# A nanobody against a PadR-like regulator, one swap at a time

The target is a PadR-like family transcriptional regulator from *Vulcanisaeta*, and the binder is a nanobody.

Target sequence: MSQKALNRLMIKLTKENLWIYIVKLLMERPMYGYEIAKEIRERFNIDITNVGVYVVLYKMERDGLLETFISNGSKMYRLRPDTIELWLRARDFISSILKQVFNCGVDCGPGKT

Starting binder sequence: QVQLVESGGRLVQTGGSLRLSCAASGDVSNILIMGWFRQAPGKEREFVAAIQVSTGYTYYADSVAGRFTISRDNAKNTVALQMNSLKPEDTAIYYCAALVTTSGNSLAVYWGQGTQVTVSS

Modelled complex:
């Protein structure tokens, strides 16, 4: 049971806040939903179903973070104007937590699992 | 690494126009988004406009939509902000920003030094 808190943290920081990862991907280019799902699994090693990703995409569009358009007969996703600033504010917030809690103000490098 | 240099900020009268420019140098092939933020005295920095390099798609804050236009010159790796119908509330330091992909899927944000825009009544 000592693993429960860590597992909850990992889920909270990945699956339950997937929007952070989706916005990062869409900064590169617009993507189809299947591309987003593939990139989430391959780049970030987040174990989530395609359905799980589409649920998040729906919520993000409803909340005004994304917009959609049809390309080659399928729905593509791109960022809305407000989302870039929101993502940067989220980045600053997370960085402040890392500084305050883990004392890694400049370099919290990967490799701590 | 990306270096950003803004230019074009000056004093203008209300209702006037001004064009800002931002030149990017260094590892410019990895720039994903370029844009403009501004900060007025005593206020937080706020988003103004951005352009996505891969598509040319543009983004505007509601406060500037219809008055400002962002454009990009691919050949020179520059972005410009055409500001029309300027108001005193547009007075701020305008910062160019670039969101750049780095090795290992990392993303870096680079900022210019800022250029002052002052709109007088």
């Amino acid at each position: 049971m000592s693993q429960k808190a860590l597992n909850r943290l990992m889920i909270k920081l990945t699956k339950e806040n997937l929007w952070i990862y989706i916005v990062k991907l869409l900064m590169e280019r617009p993507m189809y939903g299947y591309e987003i799902a593939k990139e989430i699994r391959e780049r970030f090693n987040i174990d989530i179903t395609n359905v799980g990703v589409y649920v998040v995409l729906y919520k993000m569009e409803r909340d005004g973070l994304l917009e959609t358009f049809i390309s080659n007969g399928s729905k593509m996703y791109r960022l809305r104007p407000d989302t870039i600033e929101l993502w940067l504010r989220a980045r600053d917030f997370i960085s402040s937590i890392l500084k305050q809690v883990f004392n890694c103000g400049v370099d919290c490098g990967p490799g701590k699992t | 690494q990306v270096q950003l240099v803004e230019s074009g900020g000056r004093l203008v009268q209300t209702g006037g126009s001004l064009r800002l420019s931002c030149a990017a140098s260094g590892d410019v092939s990895n720039i994903l988004i370029m844009g403009w933020f501004r900060q007025a005295p005593g206020k937080e920095r706020e988003f103004v406009a951005a352009i996505q390099v891969s598509t040319g798609y543009t983004y505007y804050a509601d406060s500037v939509a219809g008055r400002f236009t962002i454009s990009r010159d691919n050949a020179k790796n520059t972005v410009a902000l055409q500001m029309n119908s300027l108001k005193p509330e547009d007075t701020a330091i305008y910062y160019c920003a670039a969101l750049v992909t780095t090795s290992g899927n990392s993303l870096a944000v680079y900022w210019g030094q800022g250029t002052q825009v002052t709109v007088s009544s």

Both the structures and the verdicts below are computed: a candidate counts as better or worse because of its modelled interface, not because anyone measured its affinity. Residues are numbered sequentially along each chain, not by an antibody numbering scheme.

## CDR3 beside Lys24

The first candidate altered the binder by a swap in CDR3, Asn105 to Trp, and its predicted grip on the target was loosened. In the starting design, which served as the first reference, the backbone of Asn105 hydrogen-bonded to the target's Lys24. With Trp there, the model gave no dependable placement for the side chain. A likely reason is size: a large aromatic ring is hard to fit where a compact polar residue had been. The reference stayed as it was.

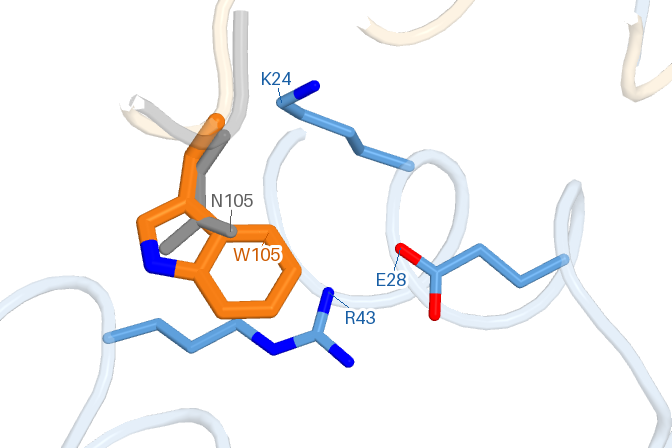
Close-up of Asn105 to Trp, with the old side chain gray, the new one orange, and the target's Lys24, Glu28 and Arg43 blue. Only one of the repeated predictions is pictured each time, with dashes for its possible hydrogen bonds; the text follows the consensus of the predictions, so the two can differ.

Next door in CDR3, the swap was Ser106 to Glu. In summary, a predicted setback. The binder's Ser106 had no steady contact with the target, although its neighbors Asn105 and Leu107 both reached Lys24. A negative Glu might seem a natural partner for that positive lysine, yet the model settled on no reliable position for it. The contacts therefore don't explain the loss, and Ser106 was kept.

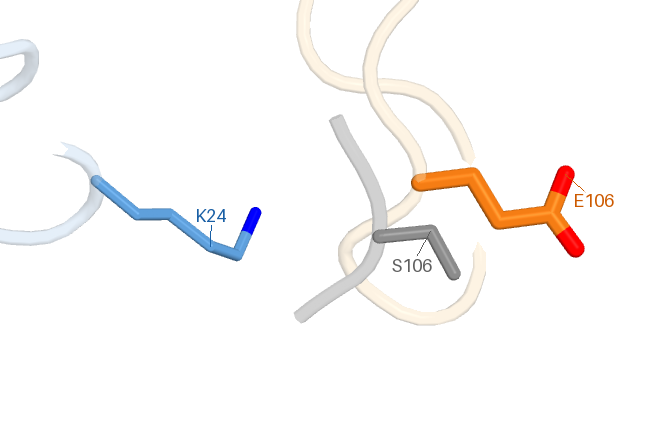
Close-up of Ser106 to Glu, with the target's Lys24.

## CDR2 beside Pro30 and Arg78

The candidate with Thr55 to Asp, in CDR2, was predicted to be better able to bind the target. Thr55 had rested against the target's Pro30. Asp55 instead formed a salt bridge with the target's Arg78. The inference is simple: a negative side chain suits a positive neighbor, and Thr has no charge to offer. Asp55 was carried forward into the reference.

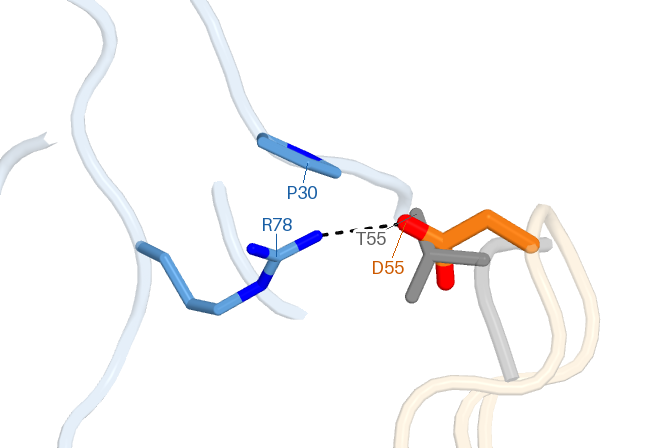
Close-up of Thr55 to Asp, with the target's Pro30 and Arg78.

## CDR3 and CDR1 across the helices

Were Val109 to Tyr adopted, the target would be held much more weakly, according to the prediction. Val109 lies late in CDR3, where its small hydrophobic side chain packed against the target's Leu88. The model could not place Tyr109 with any confidence. Tyr is much larger than Val and carries a polar hydroxyl, so it probably fits poorly in a space that a small aliphatic group had filled. Val109 remained.

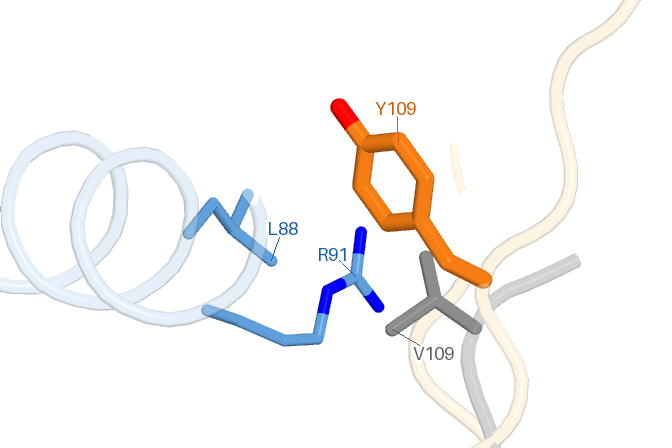
Close-up of Val109 to Tyr, with the target's Leu88 and Arg91.

For Leu32 to Asn, in CDR1, the predicted effect on binding was favorable. Leu32 had packed on the target's Met27 and Glu28, and Asn32 touched the same two residues. Elsewhere, the binder's Tyr59 gained contact with the target's Arg80, and its Leu107 gained contact with Met27. Perhaps a compact polar side chain is more at ease than Leu beside charged Glu28, but the near-identical contacts make this tentative. Asn32 joined Asp55 in the reference.

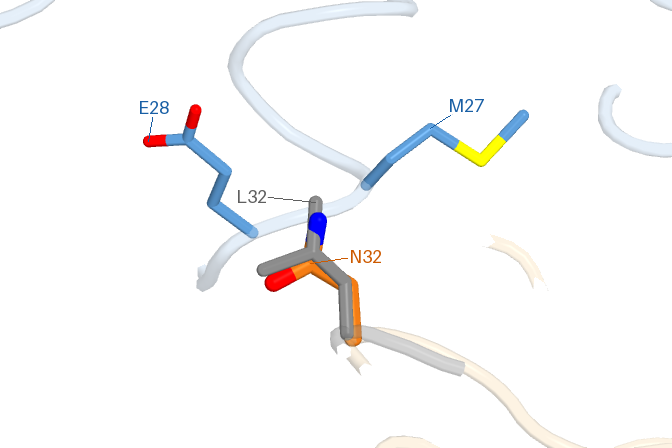
Close-up of Leu32 to Asn, with the target's Met27 and Glu28.

The next candidate altered CDR3 by Leu107 to Trp, and its predicted grip was greatly loosened. Leu107 packed on the target's Lys24, Met27 and Trp87. Trp107 kept all three and added Leu88 and Arg91, while the binder's Asn105 gained contacts with Arg43. The only listed loss was Val109's contact with Arg91. These contacts don't account for so large a drop. They do show that touching more of the target is not the same as fitting it better. Leu107 stayed.

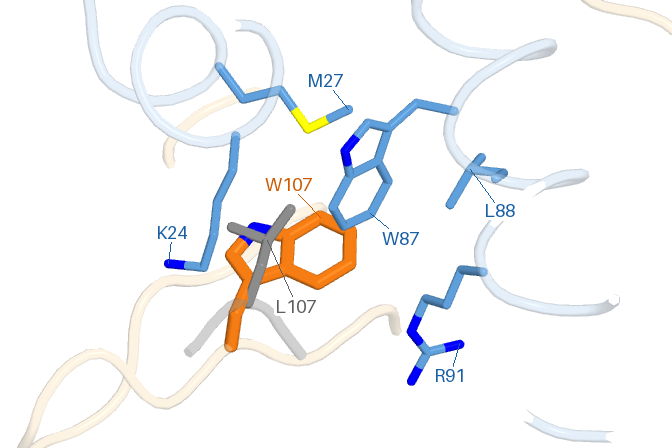
Close-up of Leu107 to Trp, with the target's Lys24, Met27, Trp87, Leu88 and Arg91.

Back in CDR1, the swap was Asn32 to His. In summary, a large predicted setback. Asn32 had touched Met27 and Glu28 on the target, whereas His32 kept only Glu28. The binder's Leu107 also lost Met27, and its Val109 lost Arg91. His is polar too, so polarity alone is not enough here; its bulkier ring may simply sit less well than compact Asn. The reference kept Asn32.

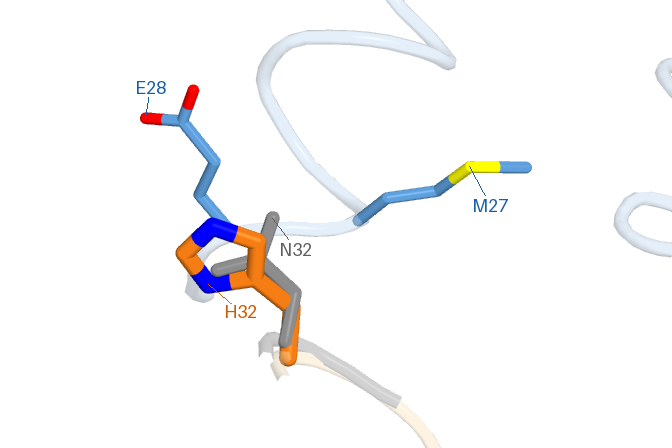
Close-up of Asn32 to His, with the target's Met27 and Glu28.

## CDR2 from Pro30 to Glu67

The candidate with Asp55 to Ile was thought to be far less able to bind the target. By this stage, the reference model showed Asp55 packing on the target's Pro30, with the salt bridge to Arg78 no longer listed. Ile55 had no trustworthy placement. Ile might look suited to a proline, but it gives up the negative charge near Arg78, which is a plausible reason for the loss. Asp55 was retained.

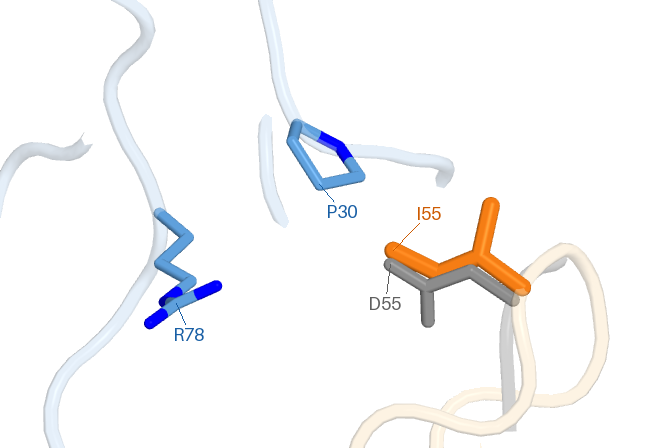
Close-up of Asp55 to Ile, with the target's Pro30 and Arg78.

Were Tyr57 to Phe adopted, also in CDR2, the target would be held about equally tightly, by prediction. Tyr57 hydrogen-bonded to the target's Glu67 and packed on its Arg78. Phe57 lacks the hydroxyl and so lost the hydrogen bond, but its ring still packed on Arg78. The inference is that the aromatic ring matters more here than the hydroxyl. With no gain to carry forward, the reference kept Tyr57.

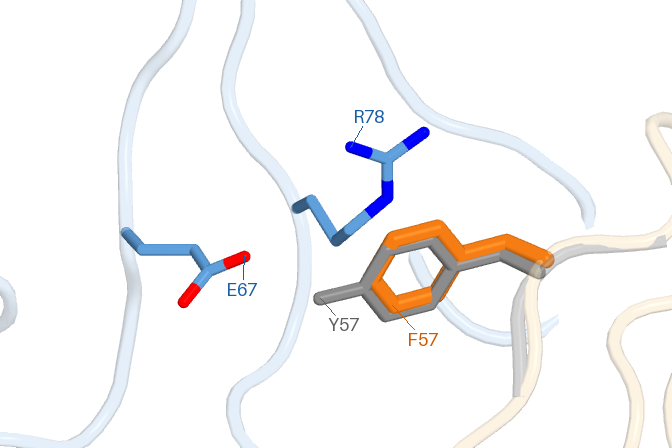
Close-up of Tyr57 to Phe, with the target's Glu67 and Arg78.

For Tyr57 to Arg, at the same position, the predicted effect on binding was strongly unfavorable. The reference Tyr touched both Glu67 and Arg78, but the model found no convincing position for Arg57. A positive side chain could in principle pair with Glu67, yet it would also bring like charge toward Arg78 and remove the aromatic ring. Tyr57 stayed in place.

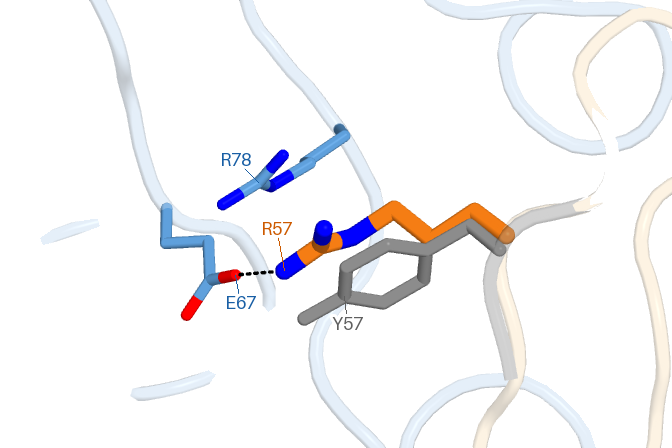
Close-up of Tyr57 to Arg, with the target's Glu67 and Arg78.

## CDR3, CDR2 and CDR1 around Glu28 and Met27

In CDR3, the binder was altered by Thr101 to Tyr, and its grip was predicted to be much looser. Thr101 had hydrogen-bonded to the target's Glu28. Tyr101 packed on Lys24 and Glu28 instead, without that hydrogen bond. Around it, the binder's Phe37 gained Glu85 and its Val109 gained Leu88, while its Ser54 lost Arg29. The larger side chain seems to have exchanged a specific polar contact for broader but less useful packing. The reference kept Thr101.

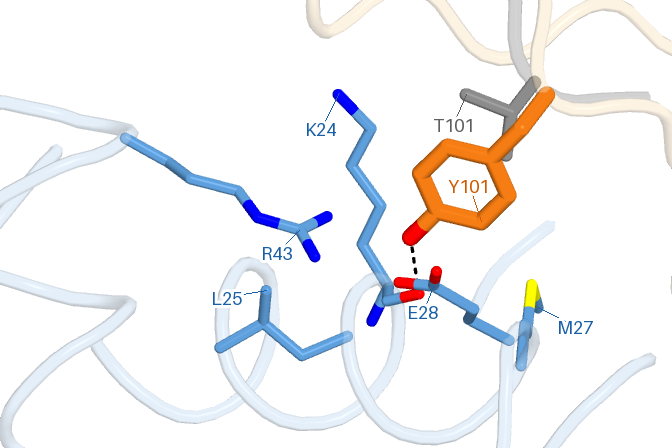
Close-up of Thr101 to Tyr, with the target's Lys24, Leu25, Met27, Glu28 and Arg43.

The next swap returned to CDR2: Asp55 to Phe. In summary, a large predicted setback. Asp55 packed on the target's Pro30, and the model gave Phe55 no dependable pose. Phe could in principle stack on a proline, but like any hydrophobic residue it has no charge to offer Arg78. Asp55 stayed.

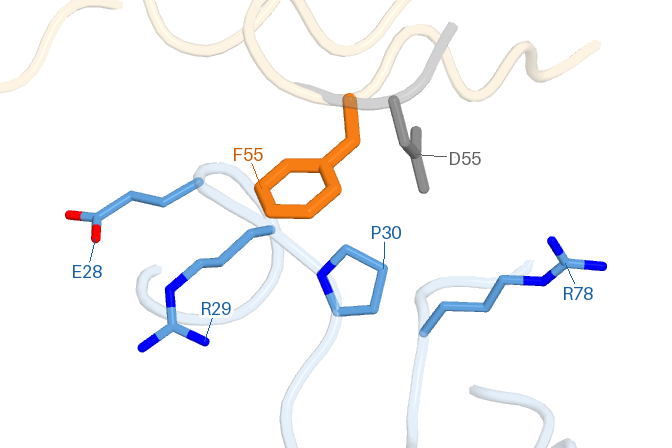
Close-up of Asp55 to Phe, with the target's Glu28, Arg29, Pro30 and Arg78.

In CDR1, the candidate with Ile33 to Leu was thought to bind about as well as the reference. Ile33 packed on the target's Met27, and so did Leu33. The surroundings shifted a little: the binder's Phe37 gained Glu85, its Tyr59 exchanged Arg80 for Arg78, and its Ser54 lost Arg29. Ile and Leu are similar in size and equally greasy, which fits the even result. Ile33 was kept.

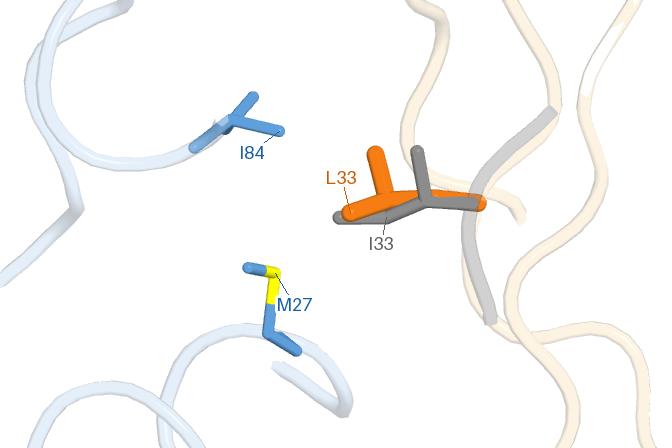
Close-up of Ile33 to Leu, with the target's Met27 and Ile84.

## CDR3 and CDR2 from Lys24 to Leu88

Were Ser106 to Lys adopted, the target would be held more weakly, the model suggested. In the reference, Ser106 made only slight contact with the target's Lys24, and Lys106 did no more. The binder's Arg45 gained a salt bridge with the target's Asp92, and its Asn105 gained Arg43, but its Leu107 lost Met27 and its Val109 lost Arg91. Like charges facing each other could contribute, but Glu, with the opposite charge, had also fared worse here. A long charged side chain of either sign seems a poor replacement for small Ser106, which remained.

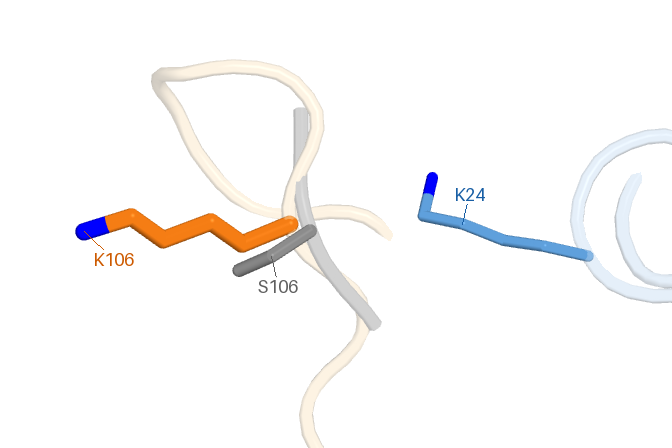
Close-up of Ser106 to Lys, with the target's Lys24.

For Tyr57 to Met, in CDR2, the predicted effect on binding was strongly unfavorable. Tyr57's contacts with Glu67 and Arg78 gave way to a side chain with no settled position. Met is hydrophobic but not aromatic. Since Phe had held its own at this position, the missing ring is the likelier cause than the missing hydroxyl. Tyr57 stayed.

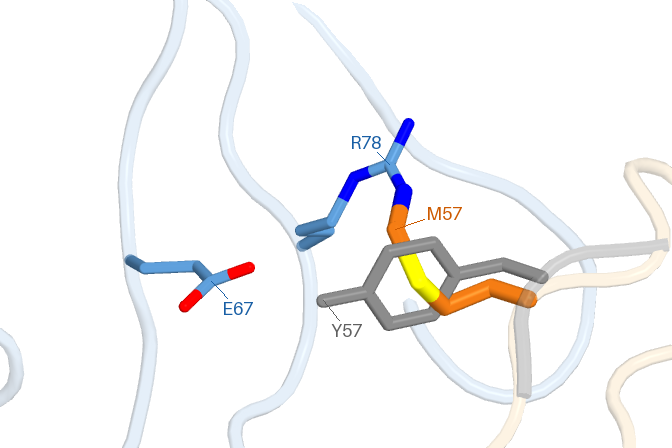
Close-up of Tyr57 to Met, with the target's Glu67 and Arg78.

The binder was then altered by Thr101 to Arg, in CDR3, and its predicted grip was much loosened. Thr101's hydrogen bond to the target's Glu28 was the contact at stake. Positive Arg might be expected to welcome a negative partner, but the model placed it nowhere with confidence. As with Tyr, the replacement is far larger than Thr, so size is a plausible shared problem. Thr101 was kept.

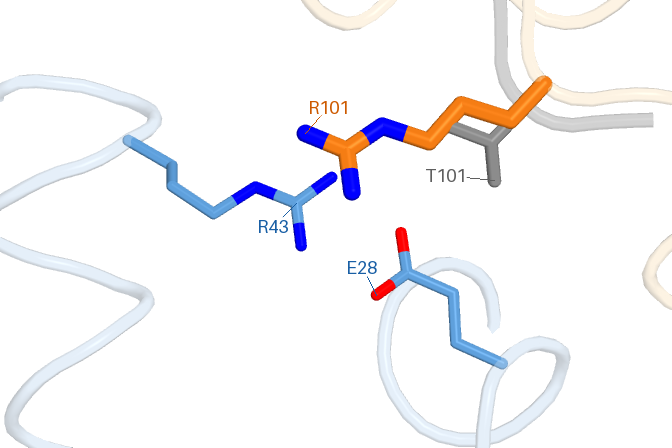
Close-up of Thr101 to Arg, with the target's Glu28 and Arg43.

Near the start of CDR3, the swap was Leu99 to Phe. In summary, a predicted improvement. Leu99 had packed on the target's Met27 alone, while Phe99 reached Met27, Ile84 and Leu88. The binder's Val109 and Trp111 also came to rest on Leu88, though Val109 gave up Arg91. A larger hydrophobic ring probably covers this greasy patch better than Leu did. Phe99 entered the reference.

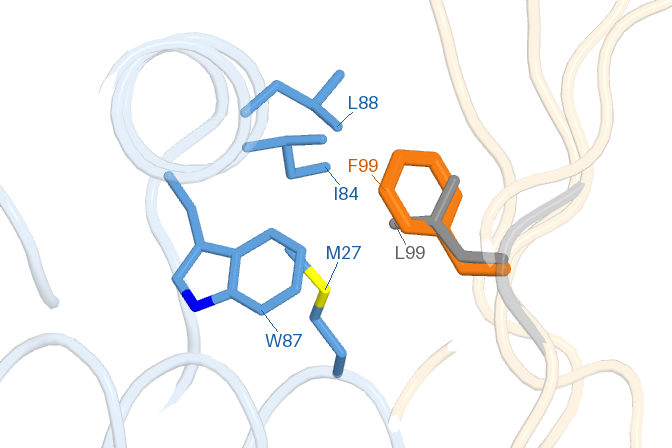
Close-up of Leu99 to Phe, with the target's Met27, Ile84, Trp87 and Leu88.

The best design overall therefore carries Asp55, Asn32 and Phe99. It was predicted to be far better than the starting design, with moderate confidence in its modelled interface.

Final binder sequence: QVQLVESGGRLVQTGGSLRLSCAASGDVSNINIMGWFRQAPGKEREFVAAIQVSDGYTYYADSVAGRFTISRDNAKNTVALQMNSLKPEDTAIYYCAAFVTTSGNSLAVYWGQGTQVTVSS

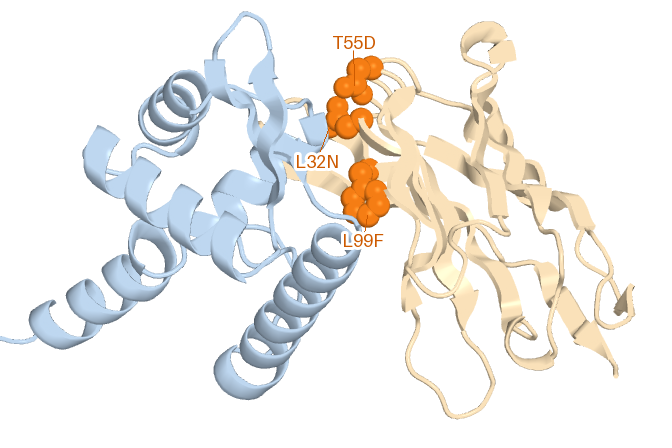
The whole final complex, with the target pale blue, the binder pale orange, and the side chains that differ from the start shown as orange spheres.

## What this target wants from a binder

The predictions favor a hydrophobic center. The target's Met27, Ile84 and Leu88 form a greasy patch that suits an aromatic ring at binder position 99, an aliphatic residue at 33 (Ile or Leu) and small Val at 109. Leu107 belongs to the same region, against Lys24, Met27 and Trp87. Larger was not reliably better: Phe helped at 99, but Trp at 107 and Tyr at 109 were both predicted to hurt badly.

Around that center, polar and charged residues need closer matching. Position 57 favors an aromatic ring over Arg78, and the hydrogen bond to Glu67 appears dispensable. Position 55 favors Asp over Thr, Ile or Phe. Its charge near Arg78 is the likely reason, but that remains uncertain because the salt bridge did not persist in later models. Position 32 favors Asn over Leu or His, though the contacts only partly explain why.

In CDR3, the predictions favor keeping compact Thr101 beside Glu28, Asn105 beside Lys24 and Ser106 between its busier neighbors. Every bulkier replacement tried at these positions was expected to weaken binding, even where its charge looked complementary.

Framework residues contribute as well. In the final model, Phe37 and Phe47 pack along the helix containing Ile84, Glu85 and Leu88, the backbone of Phe47 hydrogen-bonds to Glu85, and Arg45 forms a salt bridge with Asp92. None of these was varied, so their importance is inferred from contacts alone.

What to avoid, then, is bulk where a small residue already fits, hydrophobic side chains at position 55, and the assumption that an opposite charge or a longer list of contacts will by itself improve the fit.